Our starting design is a nanobody of 121 residues, and its target is a bacterial response regulator transcription factor.

Target sequence: MTDSKTILIIEDEKVILHTLKDFLEVEGYDVLIAGNGLVALELLNNTPMPDLLLLDMKMPKMNGWEFARAYSENFKERAPIIVATAAVDAEQRARDVNAIDWVEKPFNLDILLEKIKKYTFQ

Starting nanobody: QVQLQESGGGVVGPGGSLRLACAFSGRGISRYVMAWFRQTPGEERDFVAAIYPRTGSTSYGDFVEGRFTITRDNAKNTVNLQMNFLKPEDTADYYCAALEPLPGGEEEFYWGQGTQVTVSS

Here is the predicted structure of the unmutated complex.
């Protein structure tokens, strides 16, 4: 049996955030959530590093690019990032922050889960 | 009760420096993420800088480009923003904020009244 994997979801829309949390928990993941990049960075300072981050790029307070820069500067050992974005240039946005992949919004939950399983080896 | 009072704003020429201060009222400034934001009329508040309670690590908005430094003095219950090489684009109201993460991915922001910074020739 494998230990459960932990996903951190960084998303400003509360309905989306809690819907994704509930979905991934049903699928057997432990889920941490943060409503903005500042909350996410503080959470990362106080917890073991998650196995994967799902990062929304457009957020108030601290956007995904600002989060990713602070993340790379403040943590030596870092979980991989999947970027969530509605933009046609999603691949470029993923490259901007050295993410391992991206998913388009609005989410297809089957595609999202497939990518999460791929990068958490499940 | 968290209350925040900014000071140190003013008028300075391009390339000049200012030091903003934020007085924190309440207990345990070291428990909060302390941050600065700025706002121009008709715009949303832009992230400027943050300092994190446990590690003392810092993060900065993209436009800062190494010109600003946030520091915290727990003994004085203050947070400061040293601003160097100021540009006209830095003209804004600067707000101190304290962030308290809450269970369930929620958070509480506490805001100061703001202090005006004007950079003009």
């Amino acid at each position: 049996m494998t230990d459960s994997k932990t996903i951190l979801i960084i998303e400003d829309e509360k309905v989306i955030l809690h819907t994704l949390k509930d979905f991934l928990e049903v699928e057997g993941y432990d889920v941490l959530i943060a409503g903005n990049g500042l909350v996410a960075l503080e959470l990362l300072n106080n917890t073991p590093m998650p196995d994967l981050l799902l990062l929304d790029m457009k957020m108030p307070k601290m956007n995904g690019w600002e989060f990713a820069r602070a993340y790379s500067e403040n943590f030596k050992e870092r979980a991989p990032i999947i970027v969530a974005t509605a933009a046609v240039d999603a691949e470029q946005r993923a490259r901007d922050v050295n993410a391992i992949d991206w998913v388009e919004k609005p989410f297809n939950l089957d595609i999202l889960l497939e990518k999460i399983k791929k990068y958490t080896f499940q | 009760q968290v209350q925040l009072q900014e000071s140190g704003g003013g008028v300075v020429g391009p390339g000049g420096s200012l030091r903003l201060a934020c007085a924190f009222s309440g207990r345990g400034i070291s428990r909060y993420v302390m941050a600065w934001f700025r706002q121009t009329p008709g715009e949303e508040r832009d992230f400027v800088a943050a300092i994190y309670p446990r590690t003392g690590s810092t993060s900065y908005g993209d436009f800062v480009e190494g010109r600003f430094t946030i520091t915290r003095d727990n003994a004085k219950n203050t947070v400061n923003l040293q601003m160097n090489f100021l540009k006209p684009e830095d003209t804004a109201d600067y707000y101190c904020a304290a962030l308290e993460p809450l269970p369930g991915g929620e958070e509480e922001f506490y805001w100061g009244q703001g202090t005006q910074v004007t950079v003009s020739s």

All structures and outcomes here are computed predictions, judged at the binding interface, and none is measured. Numbering runs sequentially along each chain, with no antibody scheme.

The nanobody sits across a helix carrying the target's Leu38, Val39, Leu41, Glu42, Asn45 and Asn46. CDR2 lies along that helix, while CDR3 covers its beginning and reaches the target's Lys14. The framework joins in: Phe47 meets the target's Leu38 and Met62, Phe37 and Trp111 rest against its Lys61, and Asp62 pairs with its Arg69.

We compare each variant with the baseline, the best design so far.

## Variant 1: L99I/E107R

We begin in CDR3. Leu99 rests on the target's Leu38 and Val39, while Glu107 forms a salt bridge with its Lys14, hydrogen-bonds to Asn36 and touches Val39.

Predicted affinity is far lower, and no reliable binding mode emerges. Arginine would put a positive charge beside the target's lysine, a plausible cause, although the reshaped side chain at 99 may contribute.

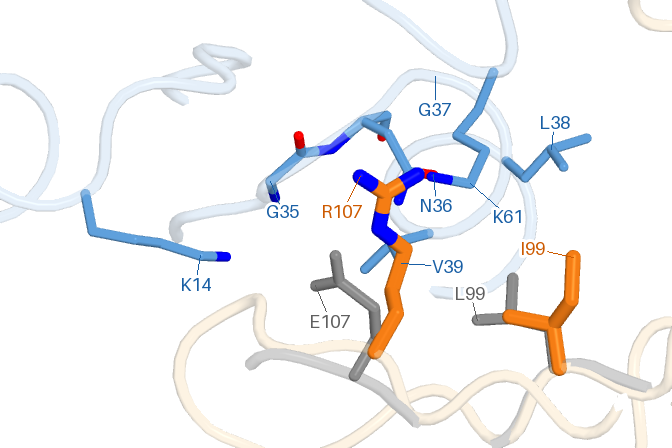
L99I/E107R is laid onto the earlier pose near the target's Lys14, Asn36, Leu38 and Val39, with old side chains gray, new ones orange and target residues blue. In every panel, a dashed line is a polar contact in that particular model; a bond that most other predictions lack is treated as absent in the text.

## Variant 2: R54G/F109G

Arg54, in CDR2, leans on the target's Asn46. Phe109, in CDR3, lies against the target's Leu38 and Lys61.

These edits are expected to reduce affinity sharply, and the nanobody cannot be placed with confidence. Two glycines probably remove contact surface and loosen both loops, but we cannot apportion the damage.

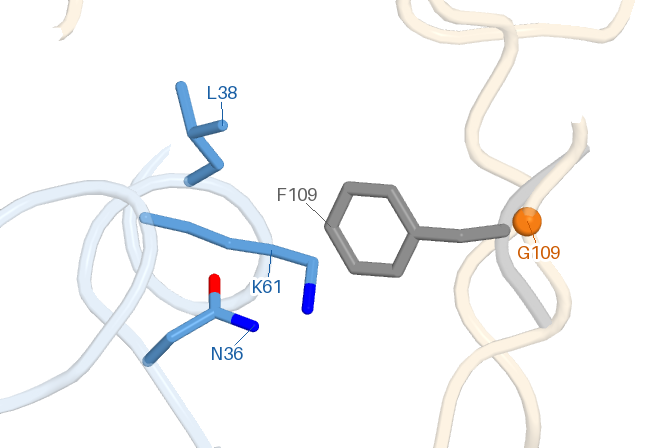
F109G is shown with the target's Asn36, Leu38 and Lys61.

## Variant 3: S57G/F109D

Here Phe109 trades its ring, which meets the target's Leu38 and Lys61, for an acid. Ser57 only grazes the target's Asn45 and Asn74.

Predicted affinity is essentially unchanged, so we keep the baseline. Asp109 forms a salt bridge with Lys61 but gives up Leu38. The binder's Leu99 gains Lys61 and loses Val39, while Tyr52 and Trp111 also shed packing. The new charge pair may simply offset those losses.

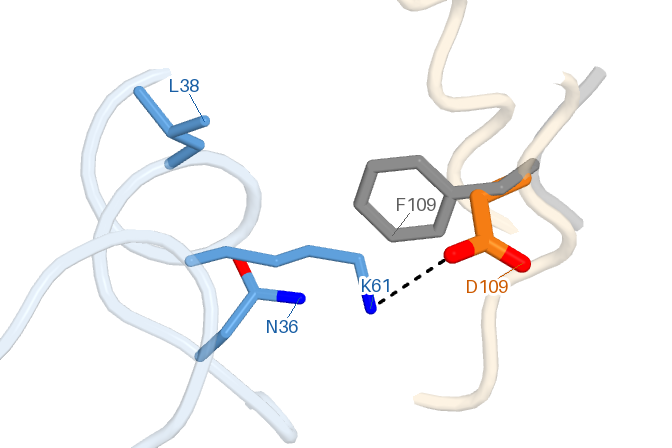
F109D is shown with the target's Asn36, Leu38 and Lys61.

## Variant 4: T58Q/E107L

Thr58 hydrogen-bonds through its backbone to the target's Asn74. Glu107 supplies polar links to the target's Lys14 and Asn36.

The variant underperforms in silico. Gln58 has no lasting contact, and the nanobody docks differently: Leu107 now lies against the target's Thr19, Leu20, Phe107 and Leu109, with a backbone hydrogen bond to that phenylalanine. Replacing a polar anchor with a greasy side chain may favor this other patch.

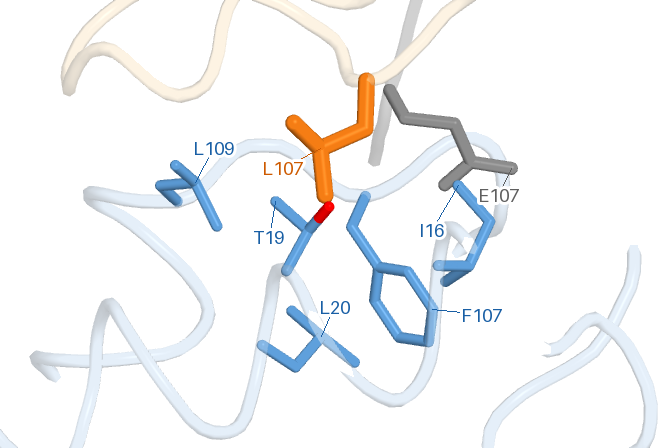
E107L is shown with the old binder laid onto the new pose, beside the target's Ile16, Thr19, Leu20, Phe107 and Leu109.

## Variant 5: Y52H/S59R

Tyr52 spans Leu38, Leu41 and Glu42 on the target helix. Ser59 lightly brushes the target's Leu38, Leu41, Met62 and Ala70.

The result is a large predicted loss, with no dependable pose. Histidine offers the leucines a smaller, more polar ring, and arginine brings bulk and charge to mostly nonpolar surroundings. Either could be responsible.

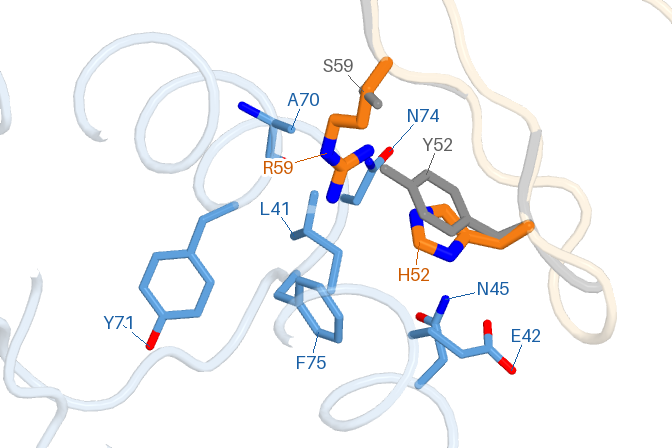
Y52H/S59R is laid onto the earlier pose near the target's Leu41, Glu42, Asn45, Ala70 and Asn74.

## Variant 6: P53M/G104T

Pro53 sits against the target's Glu42, and Gly104, in CDR3, skims the target's His18 and Ile33.

Together the edits are expected to hurt. Met53 finds no stable partner, and Thr104 merely grazes Ile33. Although Tyr52 gains a hydrogen bond to the Leu38 backbone, the binder's Val33, Thr55 and Thr58 lose their contacts with Glu42, Asn45 and Asn74. The larger side chains may nudge the loops out of position.

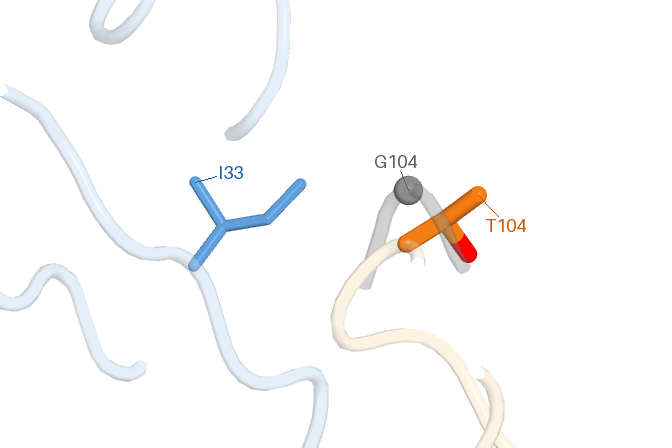
G104T is shown with the target's Ile33.

## Variant 7: G104S

Now Gly104, with its faint contacts to the target's His18 and Ile33, changes alone.

Predicted affinity is lower. Serine brushes the same residues, and Glu107 even adds packing on the target's Gly35, so the contacts do not explain the loss. Perhaps the loop needs a backbone shape that glycine adopts most easily.

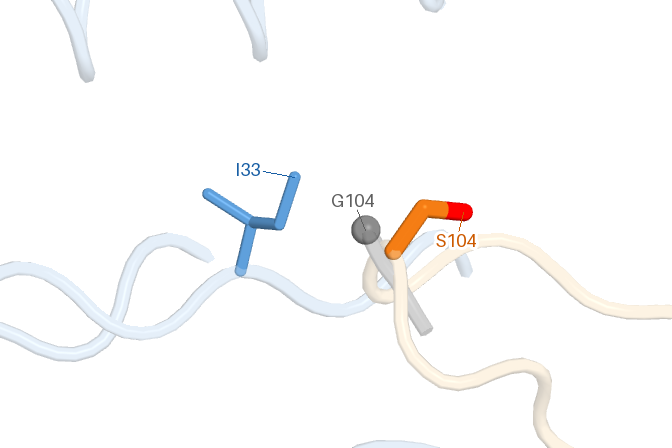
G104S is shown with the target's Ile33.

## Variant 8: Y32F/F109W

Tyr32, in CDR1, has no persistent contact with the target. Phe109 touches the target's Leu38 and Lys61.

This variant outperforms the baseline in silico and takes its place. Phe32 stays clear of the target, and Trp109 keeps Lys61 but not Leu38. The broader ring may cover the lysine's hydrocarbon stem better, or Phe32 may act indirectly. The contacts leave that open, and both edits carry forward.

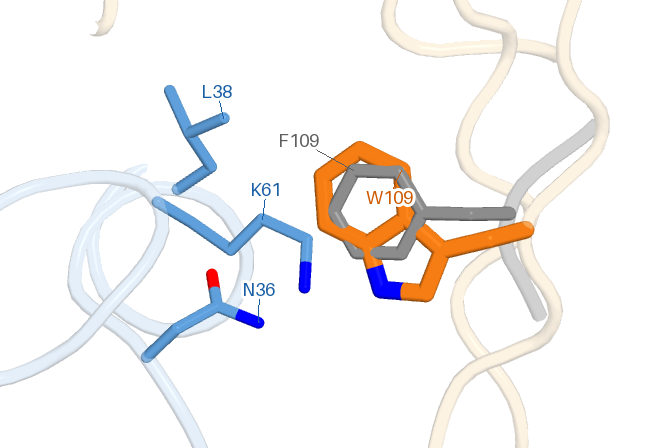
F109W is shown with the target's Asn36, Leu38 and Lys61.

## Variant 9: A50G/P53D

Ala50 just reaches the target's Leu38, and Pro53 rests on the target's Glu42.

The pair is expected to reduce affinity. Gly50 loses touch with the target, Asp53 puts a negative charge beside Glu42, and the binder's Pro101 loses its packing on that glutamate. Repulsion between the acids is a likely contributor, though the edits are not separated.

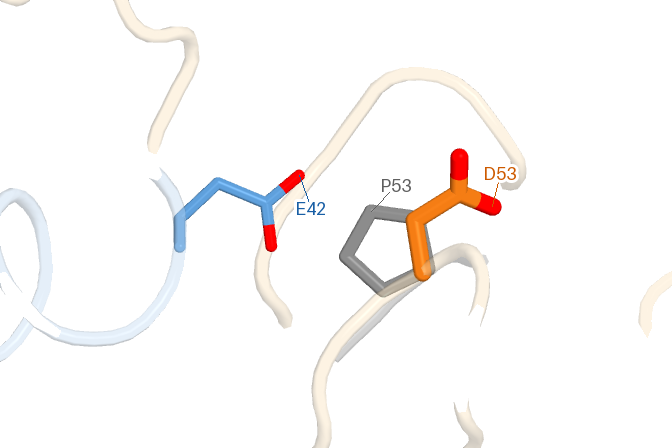
P53D is shown with the target's Glu42.

## Variant 10: V33R/W109Y

The binder's Val33 lies against the target's Glu42, and Trp109 against the target's Lys61.

Predicted affinity falls steeply, and no convincing complex forms. Arginine might seem a natural partner for glutamate, but it may be too long for the space valine fills. Tyrosine resembles the two rings already accommodated at 109, so I suspect the arginine, without proof.

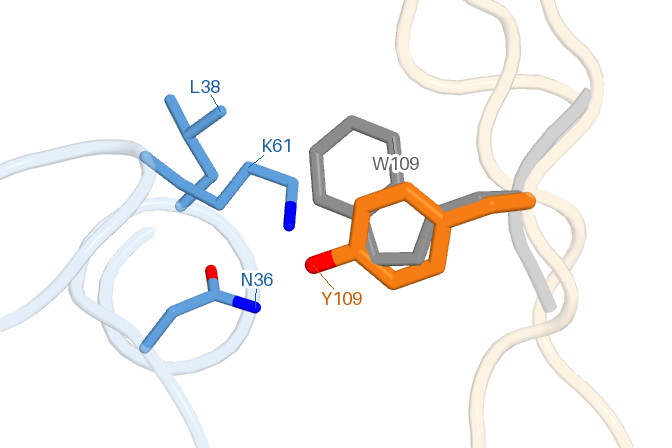
W109Y is laid onto the earlier pose near the target's Asn36, Leu38 and Lys61.

## Variant 11: G105A

Gly105, in CDR3, passes lightly over the target's Lys14, Ile33, Ala34, Gly35 and Val39.

One added methyl group brings a large predicted loss. Ala105 packs against Ile33 and makes a backbone hydrogen bond to Lys14, but the binder's Glu106 loses its salt bridge with Lys14 and Pro101 leaves Glu42. A side chain here seems to disturb the surrounding loop.

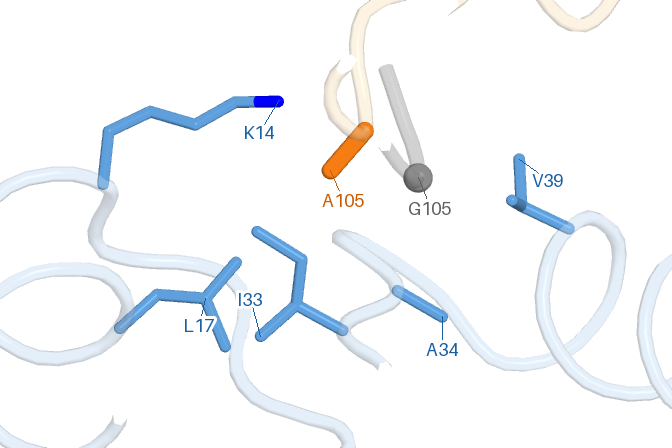
G105A is shown with the target's Lys14, Ile33, Ala34 and Val39.

## Variant 12: Y52L/G104V

We return to Tyr52, which covers the target's Leu38, Leu41 and Glu42, and Gly104, which grazes the target's Ile33.

The variant underperforms in silico. Leu52 retains only Leu41, and Thr55 swaps packing on Asn45 for a hydrogen bond. Val104 settles on Ile33 and Ala34, yet the salt bridge from Glu106 to Lys14 disappears. Reduced helix coverage and an altered CDR3 could both matter.

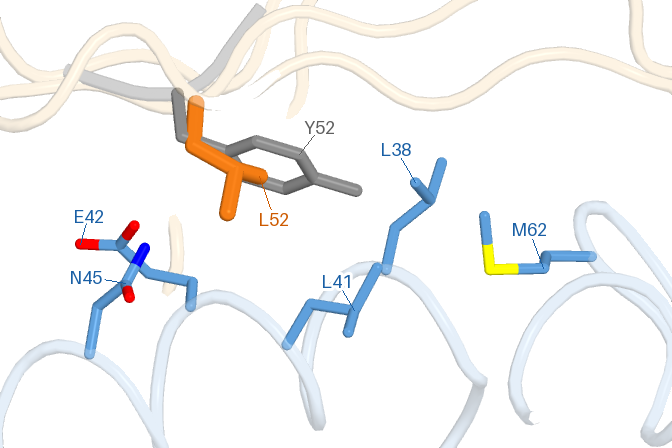
Y52L is shown with the target's Leu38, Leu41, Glu42 and Asn45.

## Variant 13: P53A

Pro53, which packs against the target's Glu42, now changes alone.

This edit is expected to enhance affinity, and it joins the baseline. The backbones of Ala53 and Arg54 both hydrogen-bond to Glu42, and Arg54 gains packing on Asn45 and Asn46. Proline has no backbone NH to donate. Alanine probably succeeds by supplying one without methionine's bulk or aspartate's charge.

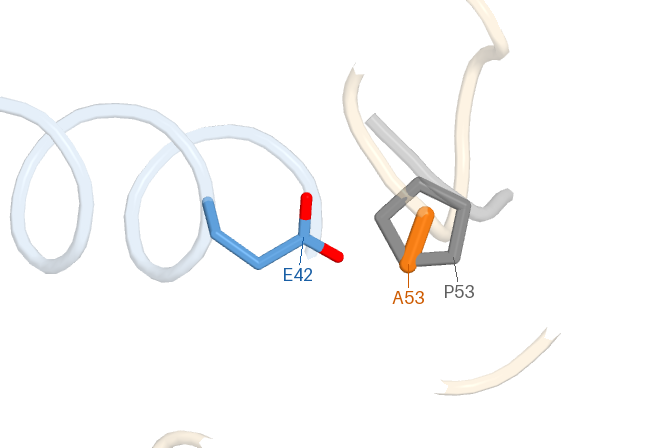
P53A is shown with the target's Glu42.

## Variant 14: G105Q

In this baseline, Gly105 skims the target's Lys14, Ile33 and Gly35.

With glutamine, predicted affinity is much lower. The new residue holds no contact with the target. As with alanine, the likely trouble is that the loop depends on glycine's small size or flexibility.

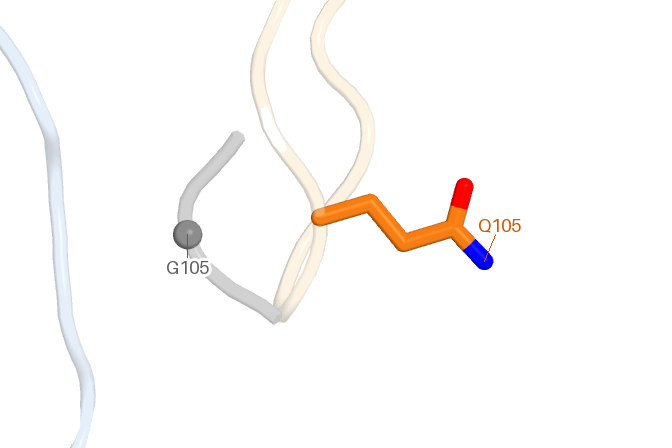
G105Q is shown with the old binder laid onto the new pose, with no target residue near enough to draw.

## Variant 15: A53L/G105S

Ala53 hydrogen-bonds through its backbone to the target's Glu42, while Gly105 lies lightly by the target's Lys14, Ile33 and Gly35.

These edits are expected to hurt badly. Ser105 packs on Ile33 and hydrogen-bonds to its backbone, and Arg54 gains a salt bridge with Glu42. However, both backbone bonds to Glu42 vanish, as does packing by Val33 on Glu42 and Tyr52 on Leu38. Bulk at 53 and loss of the glycine may both contribute.

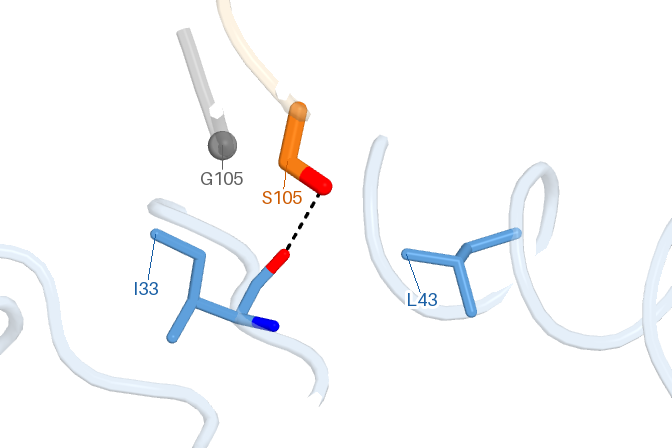
G105S is shown with the target's Ile33 and Leu43.

## Variant 16: P101R

Pro101, in CDR3, rests on the target's Glu42.

Arginine gives a large predicted loss. It lies against the target's Leu43 and forms no salt bridge with Glu42. In CDR2, Arg54 loses its backbone bond to Glu42 and its packing on Asn45, and Thr55 loses its hydrogen bond to Asn45. Compact, rigid proline probably helps both loops sit against the helix.

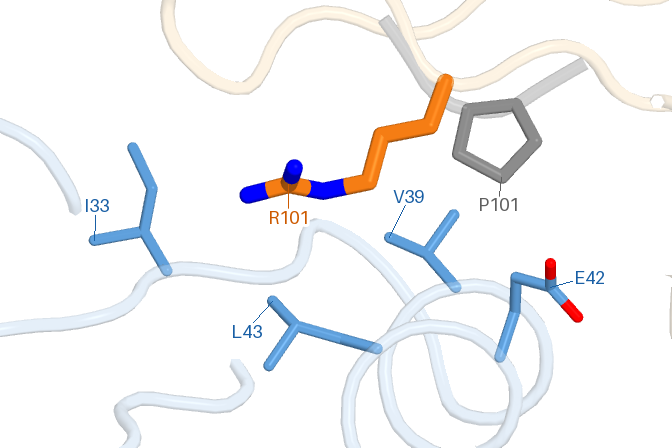
P101R is shown with the target's Ile33, Val39, Glu42 and Leu43.

## The best design and what it teaches

The best design overall is variant 13, carrying Y32F/P53A/F109W. Its predicted affinity is far higher than the starting design's, and its interface is modelled with confidence.

Final nanobody: QVQLQESGGGVVGPGGSLRLACAFSGRGISRFVMAWFRQTPGEERDFVAAIYARTGSTSYGDFVEGRFTITRDNAKNTVNLQMNFLKPEDTADYYCAALEPLPGGEEEWYWGQGTQVTVSS

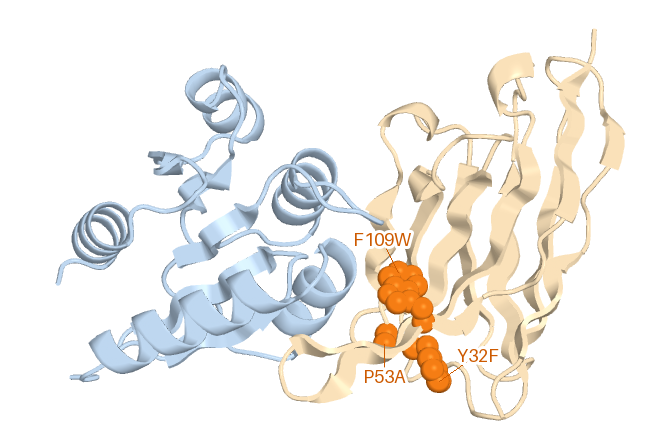
The whole final complex is shown with the target pale blue, the binder pale orange and the side chains of Y32F/P53A/F109W as orange spheres.

So what does this target want? Around its Glu42, the predictions favor compact binder residues and backbone hydrogen bonds: Val33, Pro101, and Ala53 followed by Arg54. Its Leu38, Val39 and Leu41 suit aromatic or aliphatic cover from Phe47, Tyr52 and Leu99. Its Lys61 is met by the rings of Phe37, Trp109 and Trp111, although an acid at 109 appears tolerable.

Polar contacts complete the modelled interface. The binder's Glu106 and Asp62 pair with the target's Lys14 and Arg69, while Glu107 bonds to Asn36, Thr55 to Asn45, and Thr58 and Ser59 to Asn74.

The predictions argue most directly against replacing Gly104, Gly105 or Pro101. Paired edits also caution against bulk or negative charge at 53, arginine at 33, a smaller residue at 52 and loss of the acid at 107. Above all, they disfavor adding a local contact at the cost of how the loops sit on the target.